# Mutations in an antibody Fv against a DUF4019 protein

The target was a bacterial DUF4019 domain-containing protein.

Target sequence: MPGCLSVTVAILLLGSLSPVDASQAKEAAAVKAALRWLKLVDDGNYGESWQSASAYFKSVIDNDRWQQIISGVRWPLGTVLNRTQSSTTYATELPGAPDGEYVVIQFDTSFENKRLGIETVTPMKDPDGVWRVSGYFIK

Starting Fv, numbered sequentially along each chain: VH: QVQLVQSGAEVKKPGASVKVSCKGSGYTSLVGTVHWVRQAPGQRLEWIGEIDVFDLGTKYNQKFKGRVTLTVDISASTAYMELSSLRSEDTAVYYCARTLGFGLLDIWGQGTLVTVSS VL: DVVMTQSPLSLPVTPGEPASISCRSSQSLRLAKNLNYLNWYLQKPGQSPQLLIYGADTRDSGVPDRFSGSGSGTDFTLKISRVEAEDVGVYYCMQTRKKPYTFGQGTKVEIK

Backbone model:
Amino acid sequence: MPGCLSVTVAILLLGSLSPVDASQAKEAAAVKAALRWLKLVDDGNYGESWQSASAYFKSVIDNDRWQQIISGVRWPLGTVLNRTQSSTTYATELPGAPDGEYVVIQFDTSFENKRLGIETVTPMKDPDGVWRVSGYFIK
Amino acid sequence: QVQLVQSGAEVKKPGASVKVSCKGSGYTSLVGTVHWVRQAPGQRLEWIGEIDVFDLGTKYNQKFKGRVTLTVDISASTAYMELSSLRSEDTAVYYCARTLGFGLLDIWGQGTLVTVSS
Amino acid sequence: DVVMTQSPLSLPVTPGEPASISCRSSQSLRLAKNLNYLNWYLQKPGQSPQLLIYGADTRDSGVPDRFSGSGSGTDFTLKISRVEAEDVGVYYCMQTRKKPYTFGQGTKVEIK
Repeated sequence: MPGCLSVTVAILLLGSLSPVDASQAKEAAAVKAALRWLKLVDDGNYGESWQSASAYFKSVIDNDRWQQIISGVRWPLGTVLNRTQSSTTYATELPGAPDGEYVVIQFDTSFENKRLGIETVTPMKDPDGVWRVSGYFIK
Repeated sequence: QVQLVQSGAEVKKPGASVKVSCKGSGYTSLVGTVHWVRQAPGQRLEWIGEIDVFDLGTKYNQKFKGRVTLTVDISASTAYMELSSLRSEDTAVYYCARTLGFGLLDIWGQGTLVTVSS
Repeated sequence: DVVMTQSPLSLPVTPGEPASISCRSSQSLRLAKNLNYLNWYLQKPGQSPQLLIYGADTRDSGVPDRFSGSGSGTDFTLKISRVEAEDVGVYYCMQTRKKPYTFGQGTKVEIK
């Protein structure tokens, strides 16, 4: 008796994800992709950060240009002292980008030479279903 | 160094069509999303639509109700806007503009005056 | 459609004096804490629009620091700390939060 009821309950639970739970799973996957990507940038591995970016990102900027821009943005800031995720927002439209699935993630980040920085990292779901960074900027 | 160069002024009669070109000068100038915006005399700027160069997806302002078609010839680095069934109120300067990444019309063409008169 | 409302529509200024332009949207332009899809453009006489401010508060490269943007949500301001003769033209706010993208009416800044 107990084994049959346990199996039935487990099957029903697996099939009952809510829209809120599905959105949170997408946001969690996107945050993981963003943090992996940020480690490349923090370590100065700018070429790899381009290689691991979304197909869309690669289509709008080539690797050499990216490395020039990101080094110019990050080098004056010094090392990251602290980074705290402050928001996530799922979106299917963003200005200047193709329709798709995006998560806009903001971090409150302090750098050696900028104590109150805000990083915005935007992973998108690539055609192969993998979340990859499609945008980055710092205020 | 990057510029968008548009085709020259056009004079059209009501009911005709016009096709405005927008060519990127510089090697990588036509990337991201190309937008079209118009300005009738004494009026505000008005967004017509966009075409994403990556997947050729289009979005249109519904005000134009299928009278506008946006295309890109990637090998020629040229975007096109075709507006059909012209009316006198379509008299305006038509701009193309580009955005890279999220959110900016950072580079604009010089504008193309389209005059619709009988 | 998101309605963008600028005030004033006409702003005569004495050279060297400050100018302030308001832009209000009928819907929030905020996507995230510090991300507002509001841009400011200047159209000088006889020219195409040029970007001044993006994301409500960030100056485009090469824009003088006498230009500043502020605001969030539905209420935004462009300030010019000391108006110069080259600042004459029509200033537009533009929202890119929702399609169709929409512009304010424009504010004509001119020397009096």

All structures and binding outcomes described here were computed, and none was measured.

## Trial 1: heavy-chain D55I

Heavy-chain D55I scored far below the starting design, which remained the template. In CDR-H2, Asp55 had only grazed target Pro98, and the variant could not be placed reliably on the target. So faint a contact does not explain the drop, though a β-branched hydrophobic residue may have suited the loop's shape poorly.

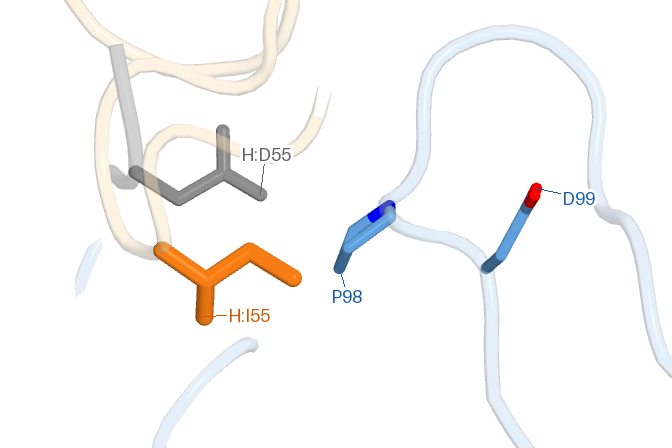
Heavy-chain D55I near target Pro98 and Asp99, with the old side chain in gray, the new one in orange and target residues in blue. The close-ups each come from a single predicted structure, whose polar contacts are dashed; some don't hold up in repeat predictions, and the text doesn't count them.

## Trial 2: light-chain A32G

Predicted affinity fell with light-chain A32G, and the mutation was dropped. Ala32 of CDR-L1 had lightly touched target strand residues Ser87, Thr89 and Gln106. The glycine variant had no dependable pose. Removing the methyl group may have cost a little packing and loosened the loop.

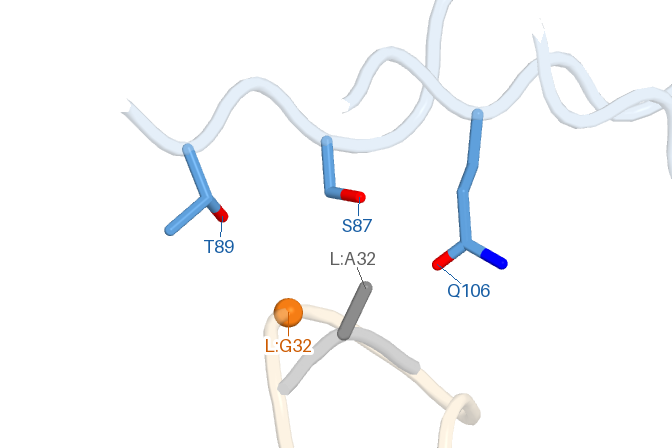
Light-chain A32G beside target Ser87, Thr89 and Gln106.

## Trial 3: heavy-chain F54T and K59R, light-chain A32S

Together, heavy-chain F54T and K59R and light-chain A32S scored far below the template, and none was kept. Heavy-chain Phe54 had rested against target helix residues Ala55, Tyr56 and Ser59, while heavy-chain Lys59 formed a salt bridge with target Asp99. Light-chain Ala32 had made only marginal contact.

The variant's binding mode was uncertain. Threonine offers much less surface than a phenyl ring, arginine changes the geometry of the positive charge, and serine adds polarity, but their effects could not be separated.

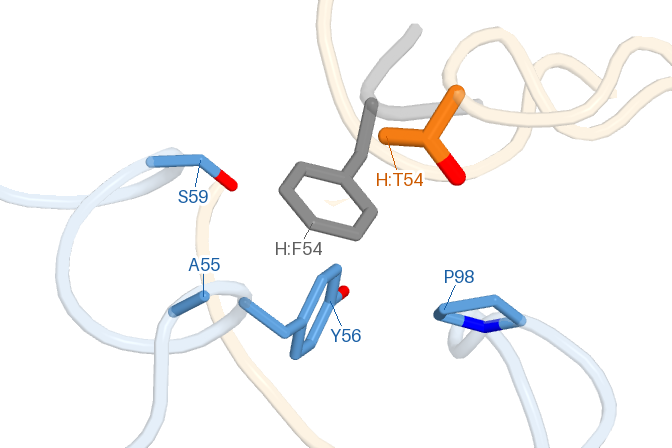
Heavy-chain F54T with target Ala55, Tyr56, Ser59 and Pro98.

## Trial 4: light-chain L31V, D57Y and Y101V

With light-chain L31V, D57Y and Y101V, predicted affinity fell steeply, so the template stood. Leu31 had packed against target Thr89 and Val104, Asp57 had paired with target Lys139, and Tyr101 had leaned on target Pro95. No trustworthy complex emerged. The valines shortened packing side chains and the new tyrosine removed the charge needed for a salt bridge, any of which could have contributed.

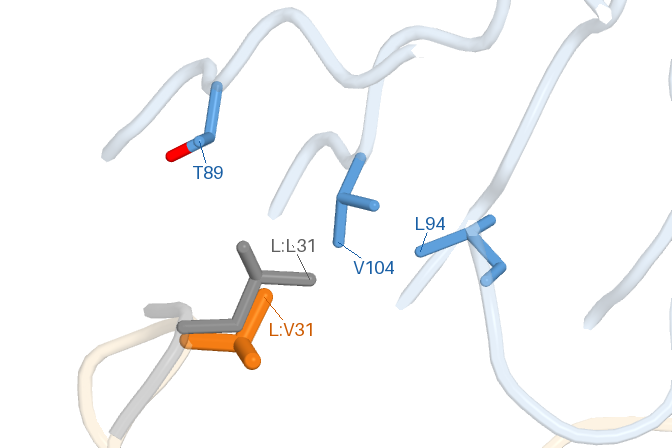
Light-chain L31V overlaid on the template's pose, near target Thr89, Leu94 and Val104.

## Trial 5: heavy-chain F102V

The CDR-H3 mutation heavy-chain F102V scored far below the template and was discarded. Phe102 had brushed target Leu94, Pro95, Thr122 and Gly135, whereas the valine's contacts could not be assigned. A short side chain that branches close to the backbone probably lacked the reach for this largely nonpolar patch.

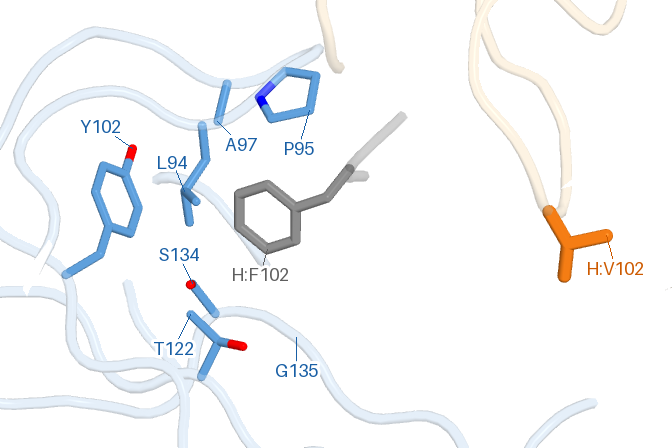
Heavy-chain F102V laid onto the template's pose, among target residues including Leu94, Pro95, Thr122 and Gly135.

## Trial 6: heavy-chain G103A

Heavy-chain G103A brought a large fall in predicted affinity, and glycine was retained. The backbone of Gly103 had hydrogen-bonded to that of target Pro95. The variant gave no clear pose. Alanine has the same backbone bonding groups, so the likelier cause was crowding by its methyl group or the loss of a CDR-H3 conformation that glycine allows.

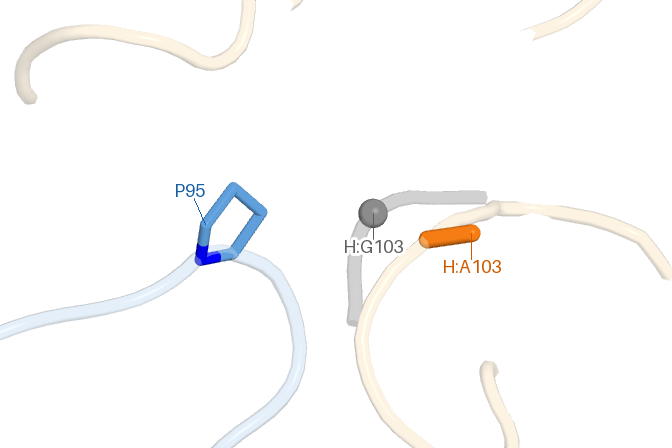
Heavy-chain G103A next to target Pro95.

## Trial 7: light-chain L35E

Light-chain L35E scored far below the template and was set aside. Leu35 of CDR-L1 had sat just within reach of target Val104, Gln106 and Phe137. Although the glutamate could not be located with confidence, a carboxylate beside valine and phenylalanine would plausibly give up hydration for little return.

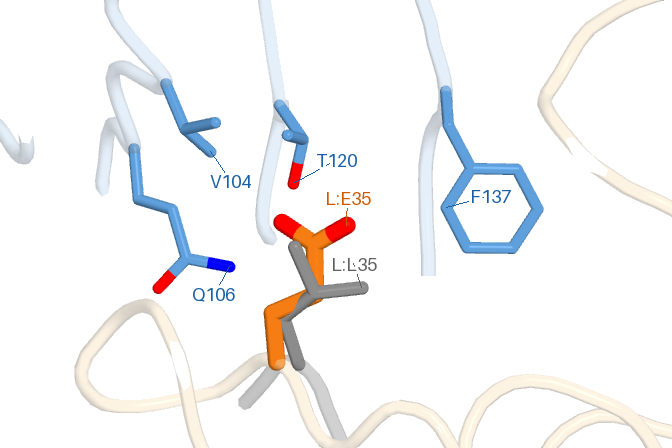
Light-chain L35E with target Val104, Gln106, Thr120 and Phe137.

## Trial 8: heavy-chain L100E

Predicted affinity fell sharply with heavy-chain L100E, leaving the template unchanged. In CDR-H3, Leu100 had made glancing contact with Val60 on a target helix, and the variant's position was unresolved. A charge may have been unwelcome beside that valine, or it may have disturbed the loop's own packing.

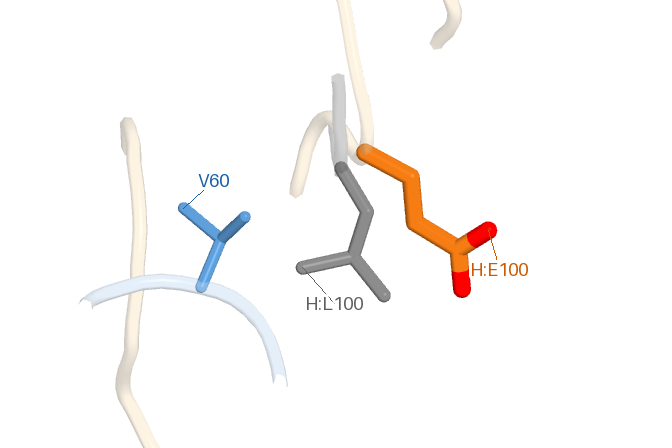
Heavy-chain L100E superimposed on the template's pose, beside target Val60.

## Trial 9: heavy-chain F54Y

Heavy-chain F54Y, which added only a hydroxyl, scored far below the template and was not kept. Phe54 had fitted against target Ala55, Tyr56 and Ser59, but tyrosine yielded no reliable arrangement. This suggested that the site had little room for a longer ring substituent or no partner for a polar tip. Aromatic character alone was not enough.

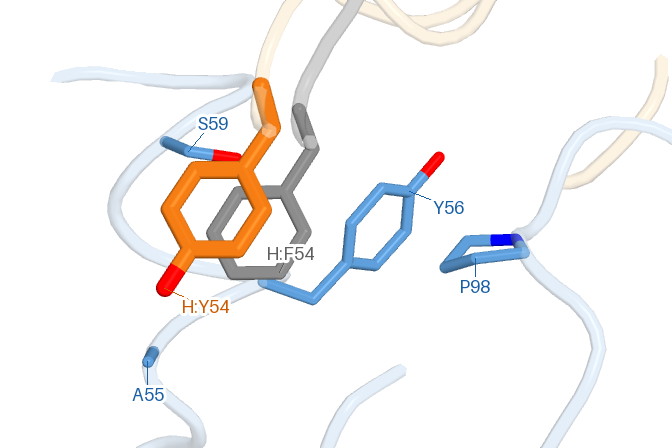
Heavy-chain F54Y near target Ala55, Tyr56, Ser59 and Pro98.

## Trial 10: light-chain L35H

With light-chain L35H, the design scored far below the template, so leucine stayed. Its light contacts with target Val104, Gln106 and Phe137 had no dependable counterpart in the variant. Histidine and glutamate differ in shape and charge but are both polar, which pointed to a preference for a nonpolar side chain here.

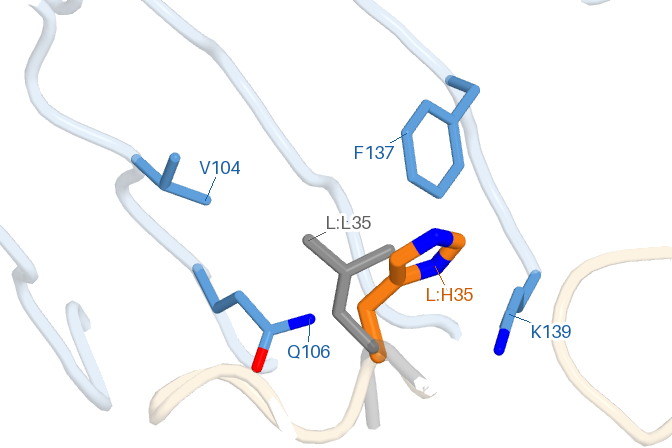
Light-chain L35H placed on the template's pose, with target Val104, Gln106, Phe137 and Lys139.

## Trial 11: light-chain N34H

Predicted affinity rose with light-chain N34H, and this variant became the template. Asn34 of CDR-L1 had packed against target Ile118 and made a backbone hydrogen bond to target Lys139. His34 preserved both and added packing and a backbone hydrogen bond with target Gln106. The broader, still polar imidazole may have seated the loop more closely against these strands.

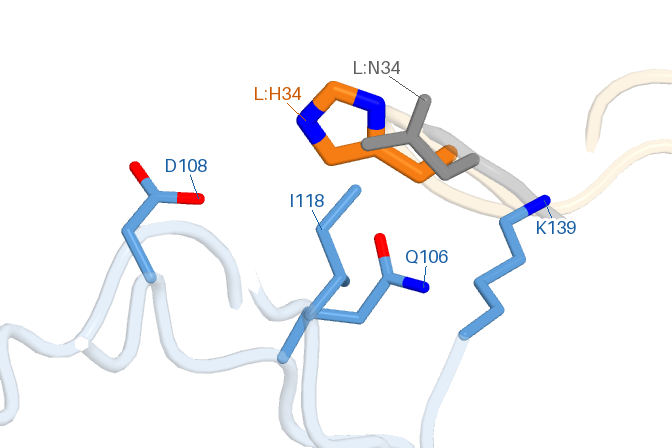
Light-chain N34H among target Gln106, Asp108, Ile118 and Lys139.

## Trial 12: light-chain L31G

Light-chain L31G scored far below the new template and was rejected. Leu31 had lain against target Thr89, and without its side chain the Fv had no well-defined pose. Glycine probably both removed that packing and made CDR-L1 more flexible. The earlier valine result was consistent with a need for leucine's size, although other mutations had accompanied it.

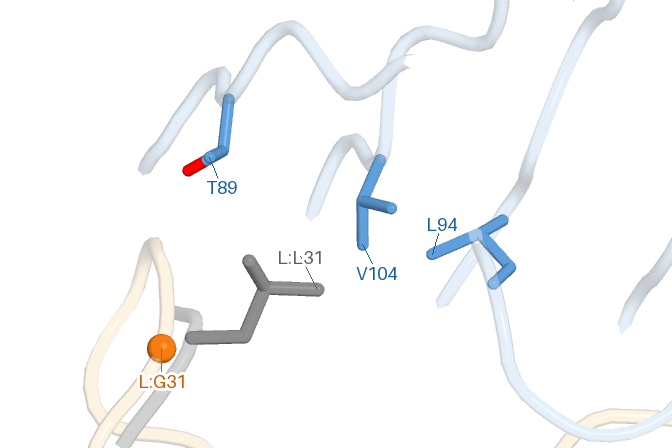
Light-chain L31G overlaid on the template's pose, beside target Thr89, Leu94 and Val104.

## Trial 13: heavy-chain G32A

A steep fall in predicted affinity followed heavy-chain G32A, and the template was kept. Gly32 of CDR-H1 had skimmed target Tyr56 and Val60, while the alanine variant's placement was doubtful. Those slight contacts did not settle the cause. The methyl group may have lacked space, or the loop may have needed backbone angles that favor glycine.

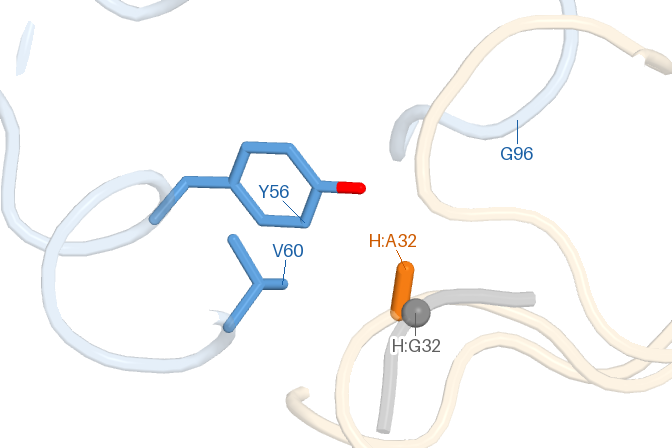
Heavy-chain G32A laid onto the template's pose, near target Tyr56, Val60 and Gly96.

## Trial 14: heavy-chain D52N

Heavy-chain D52N scored above the template and was carried forward alongside light-chain N34H. This CDR-H2 position packed against target Pro98 before and after, and heavy-chain Gly103 lost its backbone hydrogen bond to target Pro95, so the contacts did not account for the gain. One possibility is that a neutral amide was easier to bury than a carboxylate against a target loop carrying the acidic Asp99.

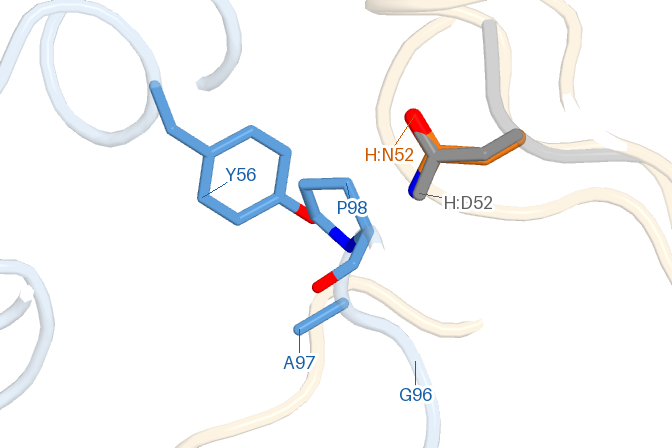
Heavy-chain D52N with target Tyr56, Gly96, Ala97 and Pro98.

## Trial 15: heavy-chain F102S

Predicted affinity fell a long way with heavy-chain F102S, which was not adopted. In this template, Phe102 had nestled against the target's Leu94, Ala97, Tyr102, Thr122 and Gly135. Serine produced no convincing complex. Like valine, it was probably too short to cover the patch, and it was polar as well.

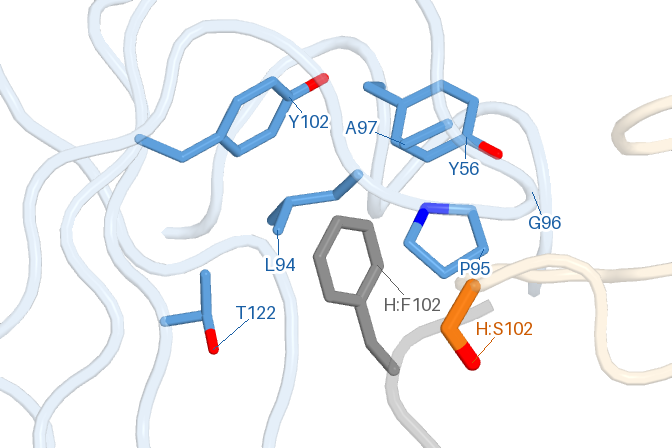
Heavy-chain F102S superimposed on the template's pose, among target residues including Leu94, Ala97, Tyr102 and Thr122.

## Trial 16: light-chain Y37L

The light-chain Y37L variant scored far above the template and replaced it. Tyrosine and leucine both packed against target Pro95, and the contact changes lay elsewhere. Heavy-chain Phe102 gained packing with that proline, light-chain Leu31 moved from target Thr89 to Leu94, and light-chain Lys33 gained a backbone hydrogen bond to target Ser87. The smaller leucine may have let the target loop settle better between the antibody chains while preserving a nonpolar surface for the proline.

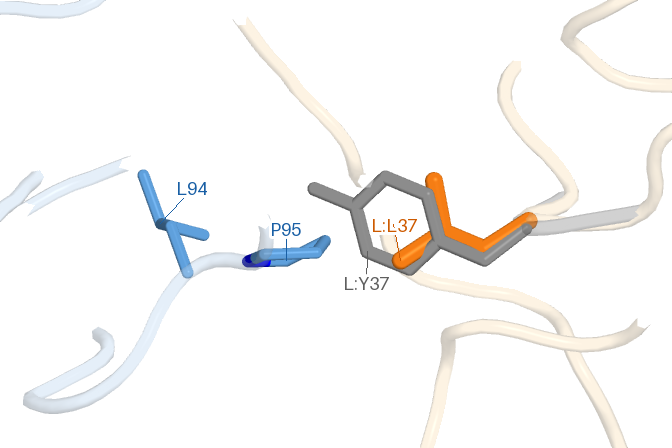
Light-chain Y37L beside target Leu94 and Pro95.

## Trial 17: heavy-chain T99E, F102M and L104G

Predicted affinity rose when heavy-chain T99E, F102M and L104G were combined, and all three CDR-H3 mutations were kept. Thr99 had scarcely reached target Gly96, whereas Glu99 packed against target Pro95 and Gly96 and hydrogen-bonded to the Gly96 backbone. Met102 kept the packing with target Pro95 but lacked Phe102's backbone bond to it and its contacts with target Leu94 and Phe137. Neither Leu104 nor Gly104 touched the target consistently. Nearby, heavy-chain Gly101 gained a hydrogen bond between its backbone and that of target Gly96.

Glutamate's length may have brought an acceptor within range of the target backbone, while methionine offered hydrophobic reach that valine and serine lacked. Glycine may have helped the loop adjust. None was tested alone, so the gain belonged to the set.

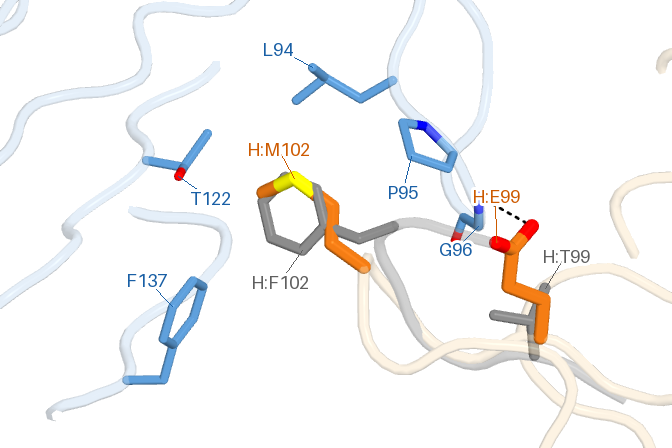
Heavy-chain F102M and T99E with target Leu94, Pro95, Gly96, Thr122 and Phe137.

## The resulting design

The best design came from trial 17 and scored far above the start. It carried heavy-chain D52N, T99E, F102M and L104G with light-chain N34H and Y37L, and its interface was predicted with confidence.

Final sequence: VH: QVQLVQSGAEVKKPGASVKVSCKGSGYTSLVGTVHWVRQAPGQRLEWIGEINVFDLGTKYNQKFKGRVTLTVDISASTAYMELSSLRSEDTAVYYCARELGMGGLDIWGQGTLVTVSS VL: DVVMTQSPLSLPVTPGEPASISCRSSQSLRLAKHLNLLNWYLQKPGQSPQLLIYGADTRDSGVPDRFSGSGSGTDFTLKISRVEAEDVGVYYCMQTRKKPYTFGQGTKVEIK

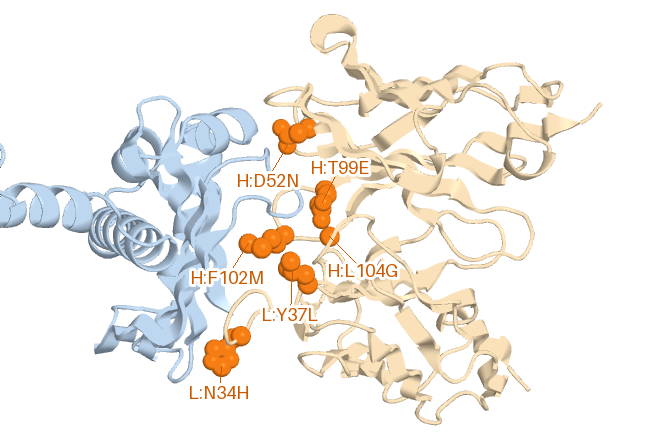
The whole final complex, with the target in pale blue, the binder in pale orange and side chains that differ from the start as orange spheres.

## What the predictions favored

The predictions favored enclosing the target loop around Pro95 and Gly96 with packing and bonds to its backbone. Light-chain Leu37 and Thr96 and heavy-chain Met102 met the proline, with leucine much preferred to tyrosine at light-chain 37. Heavy-chain Glu99 and Gly101 bonded to target Gly96, although Glu99 and Met102 were supported only in combination with Gly104. Neutral heavy-chain Asn52 suited target Pro98, and positive heavy-chain Lys59 paired with target Glu93 and Asp99.

The target helix was met by nonpolar heavy-chain side chains: Phe54 against target Ala55, Tyr56 and Ser59, and Val31 and Leu100 against target Val60. Along the strands, the favored light chain offered CDR-L1 backbone hydrogen bonds, histidine at 34, leucines at 31 and 35, and acidic Asp57 opposite target Lys139.

The predictions argued against short side chains at heavy-chain 102, glycine at light-chain 31 or 32, and polar replacements for light-chain Leu35. On the heavy chain, they also disfavored glutamate at 100, isoleucine at 55, and even additions as small as a hydroxyl on Phe54 or a methyl on Gly32 or Gly103.